The target was the sulfur relay protein TusB/DsrH from Acinetobacter.

Target sequence: MSNHTLYLIQSNYAATAQILEQLAQIYTPVDQIILMGEAVLQLEHSFLQNLPQIYMLENDAELLTQPLPDQVKLVNFADFADLCLGFNRCISMK

Starting nanobody, numbered sequentially along its chain: QVQLVESGGGLVQAGGSLRLSCAASGFTLEVLFNAWFRRAPGKEREFVAYIRVSDGITEYTDSVKGRFTISRDHAKNTVSLQMNSLRPEDTAVYYCAKLALSGPFVNFYWGQGTRVTVSA

Folding the sequences together gives this model.
């Protein structure tokens, strides 16, 4: 499968909701998303719940109190570094 | 040109300590993470530690927890890795890395590496 863009979301809770609305307008099936920091707290946002897979930095998953959905794939930092190399571009959403 | 330069490597006996430093020359990009990776002979590069710039949170690979400490000197724009209670298994070339923004784009930037050898 062709990997076009990896979207990095590391915004605070409120800003993440706005960013997810924007991302819903540009996201394509060959793109992927990684959640980091407080952004992980928006995991229940409707846009994210419709995706088949979402990456999450594993240390930040400790912010969540409920079991992770099957669509969430945890990555450590080495995996994250390798993941970035697998896409045509990596974009930080703000 | 952007250049990351590691220093502080060397030969040390098991149980000893070393302090690695990473200096940046010409690096003006907005940094998201500072990290250390290592590559042991014949093995793949592995993550050692990071410090996230936005909130200062640190993370370590399990094998070094409690023995290694990553820190950042904001005034000097340097990143260090204090390595205590060294073991032969820590023998590797250690690489400083930065995840940084170039406009909206994010890339990893790597140093050339510094060799650490831990003798039994």

All structures and effects on binding were computed rather than measured.

## Variant 1

Y50G/S54G/L101W/F108H gave a large predicted loss against the starting nanobody. In the binder's CDR2, Tyr50 had hydrogen-bonded to target Asn59 and rested against target Phe77, while Phe108 in CDR3 had covered target Phe77, Ala81 and Cys84. The binder's Ser54 and Leu101 had only grazed the surface. The variant could not be placed reliably. Removing one ring and making another more polar plausibly weakened the packing around target Phe77, although no single swap could be blamed.

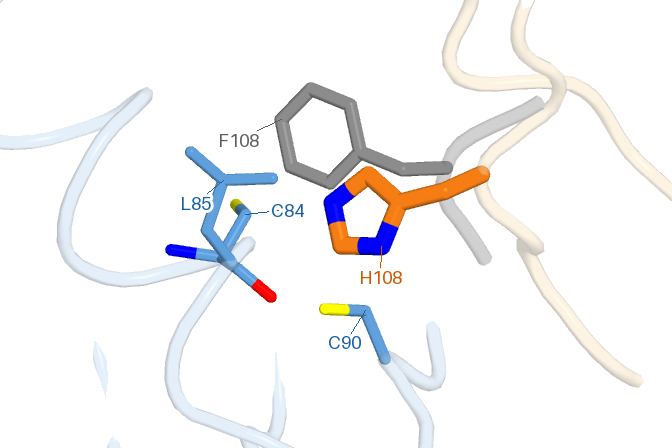
F108H near target Cys84, Leu85 and Cys90, with the old binder overlaid on the new pose, the old side chain gray, the new one orange and target residues blue. Dashes in these pictures mark polar contacts in a single prediction; only those that persist from model to model count as bonds in the text.

## Variant 2

I57L/V106A produced a large predicted gain and became the parent sequence. In CDR3, Ala106 gave up valine's packing against target Leu8, Cys90 and Ser92 but kept the backbone hydrogen bond to Cys90. The binder's Leu101 settled against target Ser92, and its Phe37 lost contact with target Ala81. CDR2 position 57 stayed peripheral, brushing target Asp60 instead of Asn59. A smaller side chain may have let CDR3 fit the target strand more comfortably, but the two swaps were not tested separately.

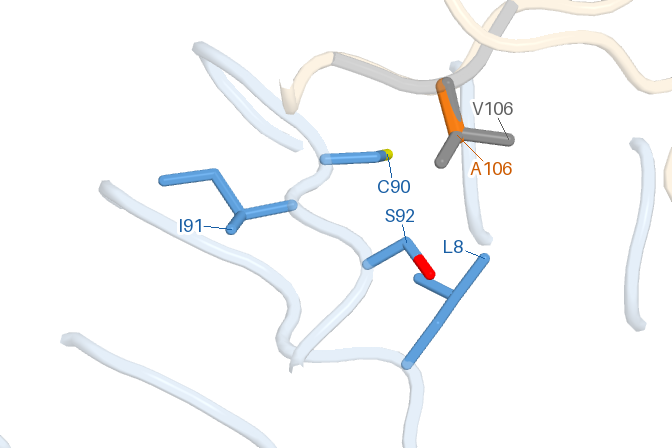
V106A beside target Leu8, Cys90, Ile91 and Ser92.

## Variant 3

With L32T/A35M/E59H/L99Y, the result was a large predicted loss. In the parent sequence, Ala35 had lain against target Phe77, Leu99 against target Phe80, and Glu59 had hydrogen-bonded to target Asn59; the binder's Leu32 was marginal. Longer side chains at 35 and 99 may have crowded the two target rings, though the modelled complex was too uncertain to show this.

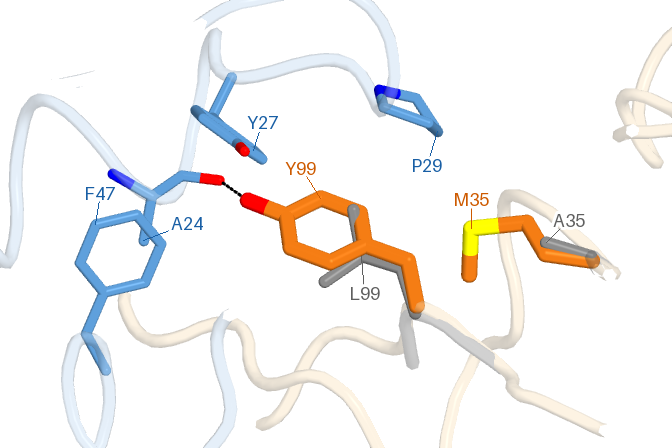
L99Y/A35M with target Ala24, Tyr27, Pro29 and Phe47, the old binder overlaid on the new pose.

## Variant 4

F33Q/L101Y/P104S/F105W led to a large predicted loss, with no dependable binding geometry. Phe33 in CDR1 had contacted target Met36, Leu57 and Phe77, a hydrophobic patch for which polar glutamine was probably a poor match. The other swaps altered the CDR3 segment that had run along target Arg89, Ile91 and Ser92, and could equally have contributed.

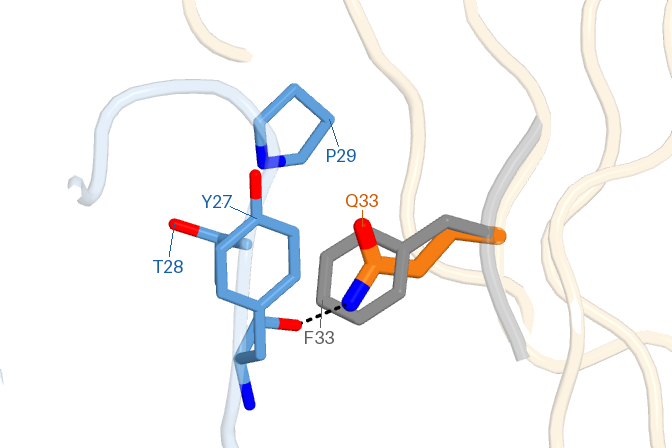
F33Q with target Tyr27, Thr28 and Pro29, the old binder overlaid on the new pose.

## Variant 5

The swaps L32H/E59S/L99F/F108I brought a large predicted loss. The binder's Leu99 and Phe108 had both met target Phe80, with Phe108 also spanning target Phe77, Ala81 and Cys84. Their replacements were still hydrophobic, so shape may have mattered along this helix. However, the variant's placement was unresolved, and it also changed the peripheral Leu32 and removed Glu59, a hydrogen-bond partner of target Asn59.

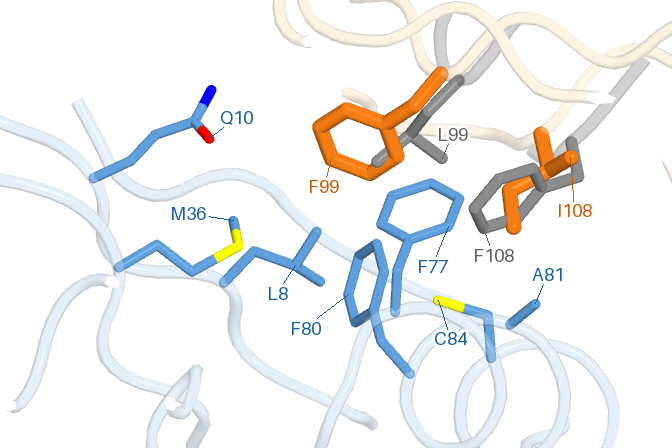
F108I/L99F among target Met36, Phe77, Phe80, Ala81 and Cys84.

## Variant 6

F33Y alone yielded a predicted gain and was carried into the parent sequence. The CDR1 tyrosine stayed against target Met36 and Phe77 but no longer packed against target Leu57, while framework Trp110 picked up target Ala81. Keeping an aromatic ring apparently preserved most of the hydrophobic fit. No hydrogen bond from the new hydroxyl to the target appeared, so the contacts did not fully explain the gain.

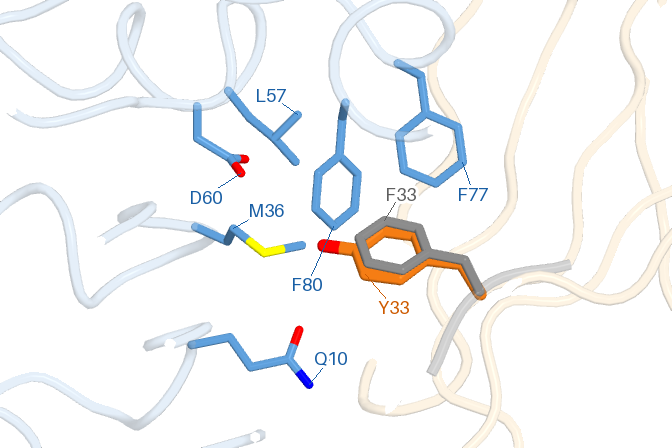
F33Y among target Met36, Leu57, Asp60, Phe77 and Phe80.

## Variant 7

The single swap R52Y caused a large predicted loss. Arg52 in CDR2 had formed a salt bridge with target Asp60, which neutral tyrosine could not reproduce, and the nanobody no longer adopted a well-defined position on the target. Because nothing else was changed, this suggested that the charge pair was an important anchor, although the ring's bulk may also have interfered.

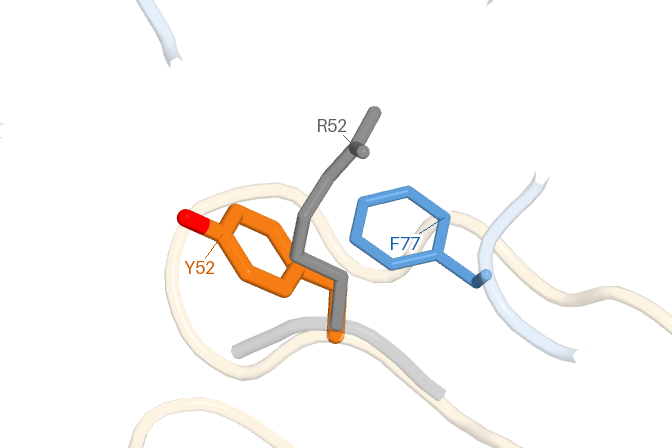
R52Y with target Phe77, the old binder overlaid on the new pose.

## Variant 8

For Y50R/R52Q/P104V/A106L, the predicted loss was large and the complex poorly defined. The CDR2 swaps removed Tyr50 from target Phe77 and took away the charge that had paired with target Asp60. The CDR3 swaps changed both residues whose backbones had bonded to target Ser92 and Cys90. Given variant 7, losing the binder's Arg52 may have been enough.

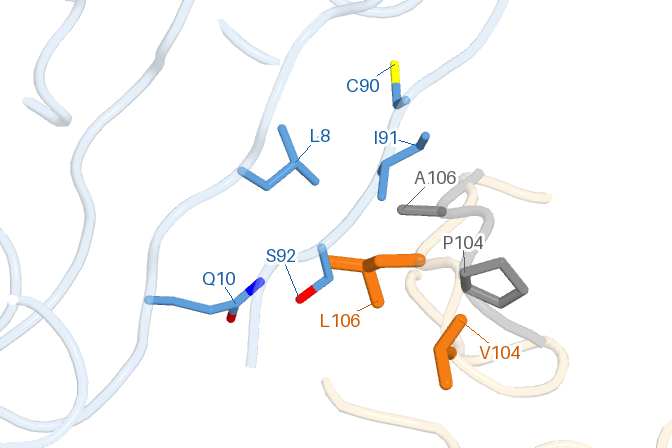
A106L/P104V near target Leu8, Gln10, Cys90, Ile91 and Ser92.

## Variant 9

E59Y left predicted binding essentially unchanged and was not retained. Glu59 in CDR2 had both touched and hydrogen-bonded to target Asn59. Tyrosine kept only the packing, while the binder's Tyr50 gained a hydrogen bond and packing contact with the same asparagine. One polar partner seemed to have compensated for the other.

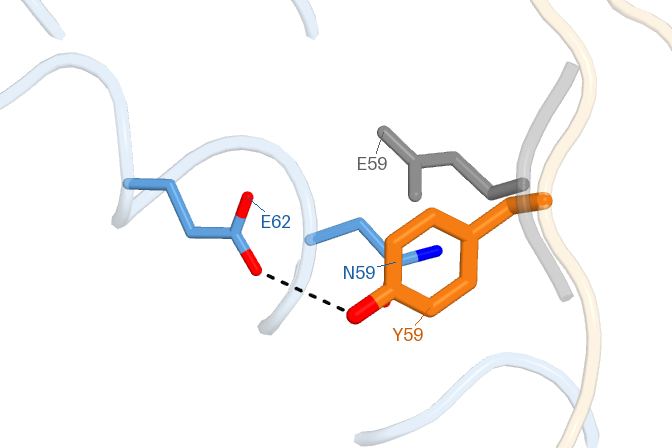
E59Y beside target Asn59 and Glu62.

## Variant 10

A106I/F108M resulted in a large predicted loss. In CDR3, Ala106 had bonded to target Cys90 through its backbone, and Phe108 had lain across target Phe77, Phe80, Ala81 and Cys84. No trustworthy arrangement emerged for the variant. Either a branched side chain beside the strand or a flexible one in place of the flat ring could have spoiled the fit.

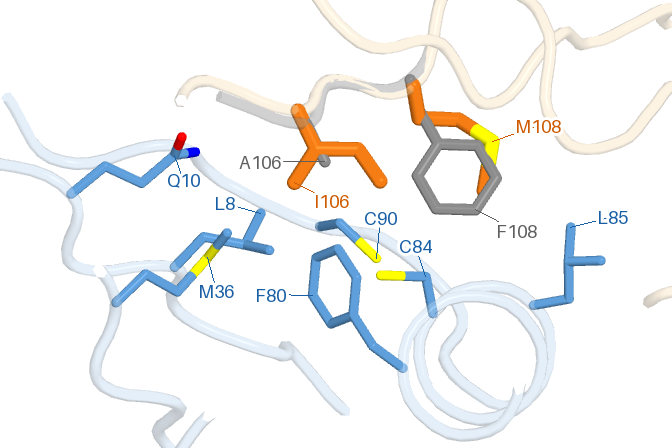
F108M/A106I with target Leu8, Met36, Phe80, Cys84 and Cys90, the old binder overlaid on the new pose.

## Variant 11

Pairing the swaps Y33V/A106W gave a large predicted loss. Valine was probably too short to replace the binder's Tyr33 against target Met36 and Phe77, and tryptophan added considerable bulk where Ala106 had made only a backbone bond to target Cys90. Both explanations remained tentative because the new contacts could not be established.

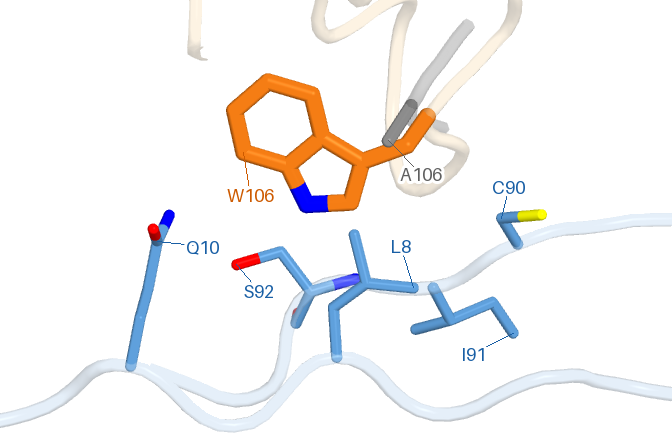
A106W near target Leu8, Gln10, Cys90, Ile91 and Ser92.

## Variant 12

Y33H/Y50I/F105S/F108S showed a large predicted loss and no reliable docking position. The binder's Tyr33, Tyr50 and Phe108 had all converged on target Phe77, while its Phe105 had leaned on target Arg89 and Ile91. Replacing four large rings with smaller, mostly polar side chains probably stripped away too much nonpolar surface.

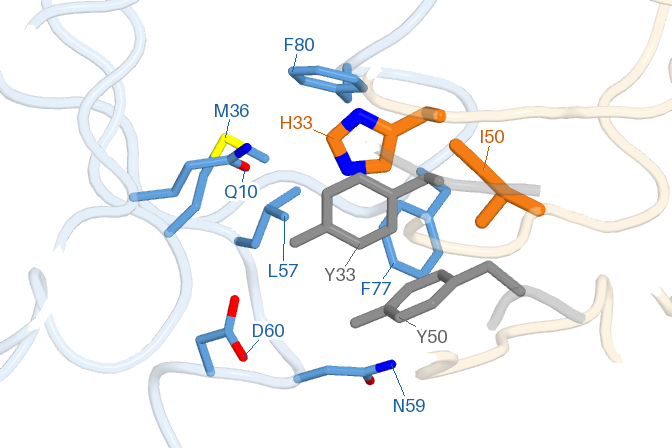
Y33H/Y50I among target Met36, Leu57, Asn59, Asp60 and Phe77.

## Variant 13

On its own, L99P produced a large predicted loss. Leu99 in CDR3 had packed against target Phe80, whereas proline only skimmed target Phe77. Framework Phe47 also lost target Ala78, and a new contact between binder Leu32 and target Gln10 did not make up the difference. Proline probably lacked leucine's reach and may have distorted the loop's backbone.

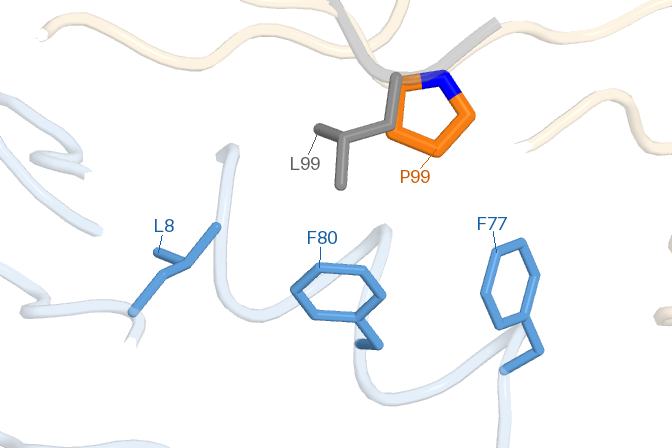
L99P beside target Leu8, Phe77 and Phe80.

## Variant 14

P104L/A106Y came out as a large predicted loss. The binder's Tyr106 kept the backbone bond to target Cys90 and added packing against target Leu8, Cys90 and Ser92. However, its Leu104 lost the backbone bond to target Ser92 and made no lasting contact, and its Leu101 no longer packed against that serine. Bulk at 106 may have displaced the neighbouring part of CDR3, although a direct effect of P104L could not be excluded.

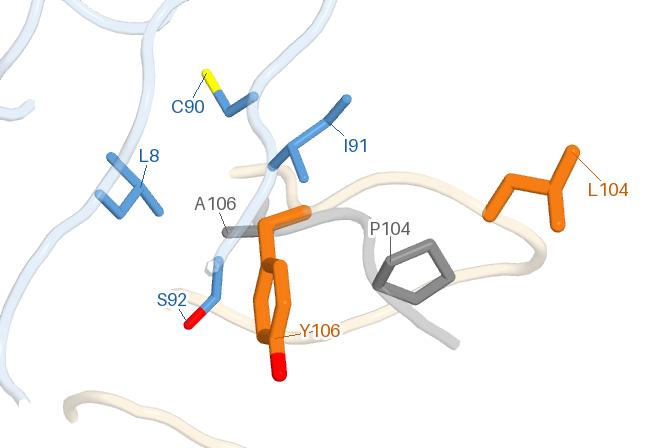
A106Y/P104L along target Leu8, Cys90, Ile91 and Ser92.

## Variant 15

With R52N/F108M, a large predicted loss followed, and the binder's orientation was uncertain. Short, neutral asparagine could not replace the salt bridge from Arg52 to target Asp60, and methionine lacked the ring that had covered the target helix from Phe77 to Cys84. Either swap could have been responsible.

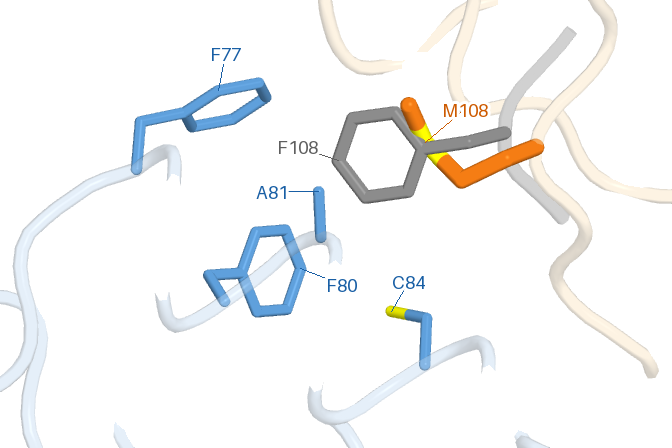
F108M beside target Phe77, Phe80, Ala81 and Cys84.

## Variant 16

L57A/A106L registered a large predicted loss. The binder's Leu57 had made no consistent target contact, whereas its Ala106 had been backbone-bonded to target Cys90. Crowding at 106 was therefore the likelier cause, but the variant gave no convincing complex, and an indirect effect on CDR2 remained possible.

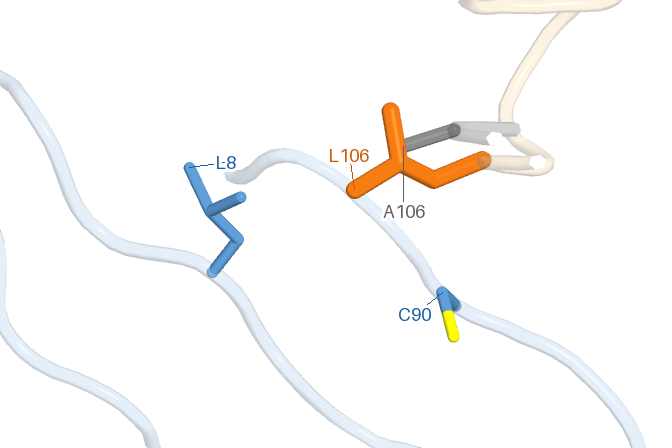
A106L near target Leu8 and Cys90.

## Variant 17

T58I/L101E/P104I/F105I delivered a predicted gain, and all four swaps were kept. In CDR3, Glu101 replaced leucine's packing against target Ser92 with a hydrogen bond to it and a salt bridge to target Lys94. The binder's Ile104 retained the backbone bond to target Ser92 and added packing against target Ile91. Its Ile105 only brushed target Cys90 and Ile91, giving up phenylalanine's fuller contact with Arg89 and Ile91, while CDR2 position 58 stayed off the interface. The new polar pairing and aliphatic contact plausibly outweighed that cost, though no swap was isolated.

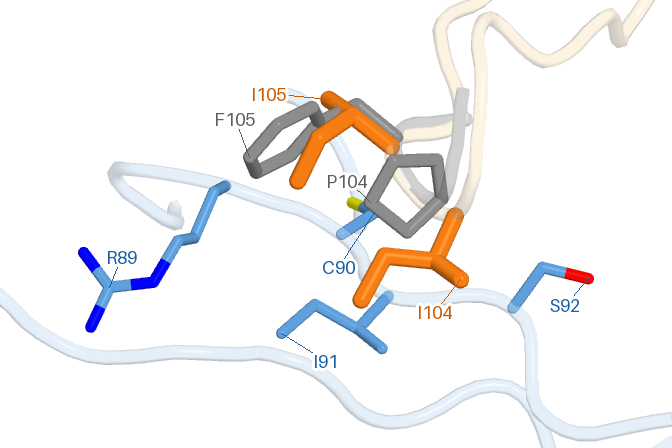
P104I/F105I along target Arg89, Cys90, Ile91 and Ser92.

## Final design and target preferences

Variant 17 was the best design overall. It carried F33Y/I57L/T58I/L101E/P104I/F105I/V106A and showed a large predicted gain over the start, with a confidently modelled interface.

Final sequence: QVQLVESGGGLVQAGGSLRLSCAASGFTLEVLYNAWFRRAPGKEREFVAYIRVSDGLIEYTDSVKGRFTISRDHAKNTVSLQMNSLRPEDTAVYYCAKLAESGIIANFYWGQGTRVTVSA

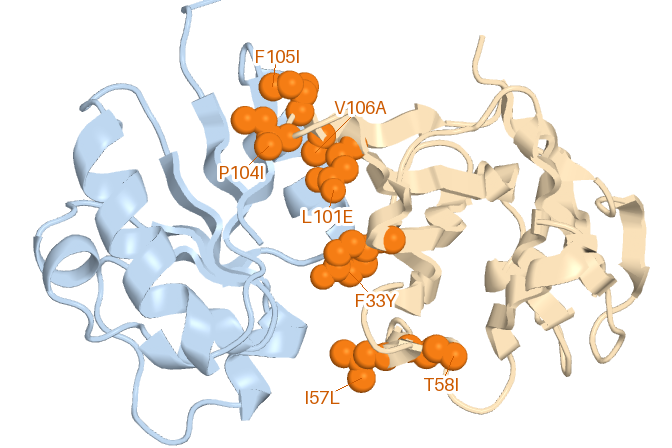
The final complex, with the target pale blue, the binder pale orange and side chains that differ from the start as orange spheres.

The predictions favored a largely aromatic, hydrophobic face against target Met36 and the helix bearing Phe77, Phe80, Ala81 and Cys84. The binder supplied it through Tyr33, Tyr50 and Phe108, together with small Ala35, aliphatic Leu99 and framework Phe37, Phe47 and Trp110. Complementary charges accompanied this face: binder Arg52 and Arg45 paired with target Asp60 and Asp82, respectively, and binder Glu30 and Glu101 with target Lys94. Binder position 59 accepted either glutamate or tyrosine.

Along the target strand, the predictions favored backbone hydrogen bonds from binder positions 104 and 106 to target Ser92 and Cys90, with isoleucine or proline at 104 and alanine at 106. A ring at binder position 105 was dispensable in the final combination. The clearest swaps to avoid were R52Y and L99P, each a large predicted loss alone. Enlarging Ala106, replacing Tyr50 or Phe108, and shrinking the ring at 33 also consistently accompanied predicted losses, although these binder changes were tested only alongside other swaps.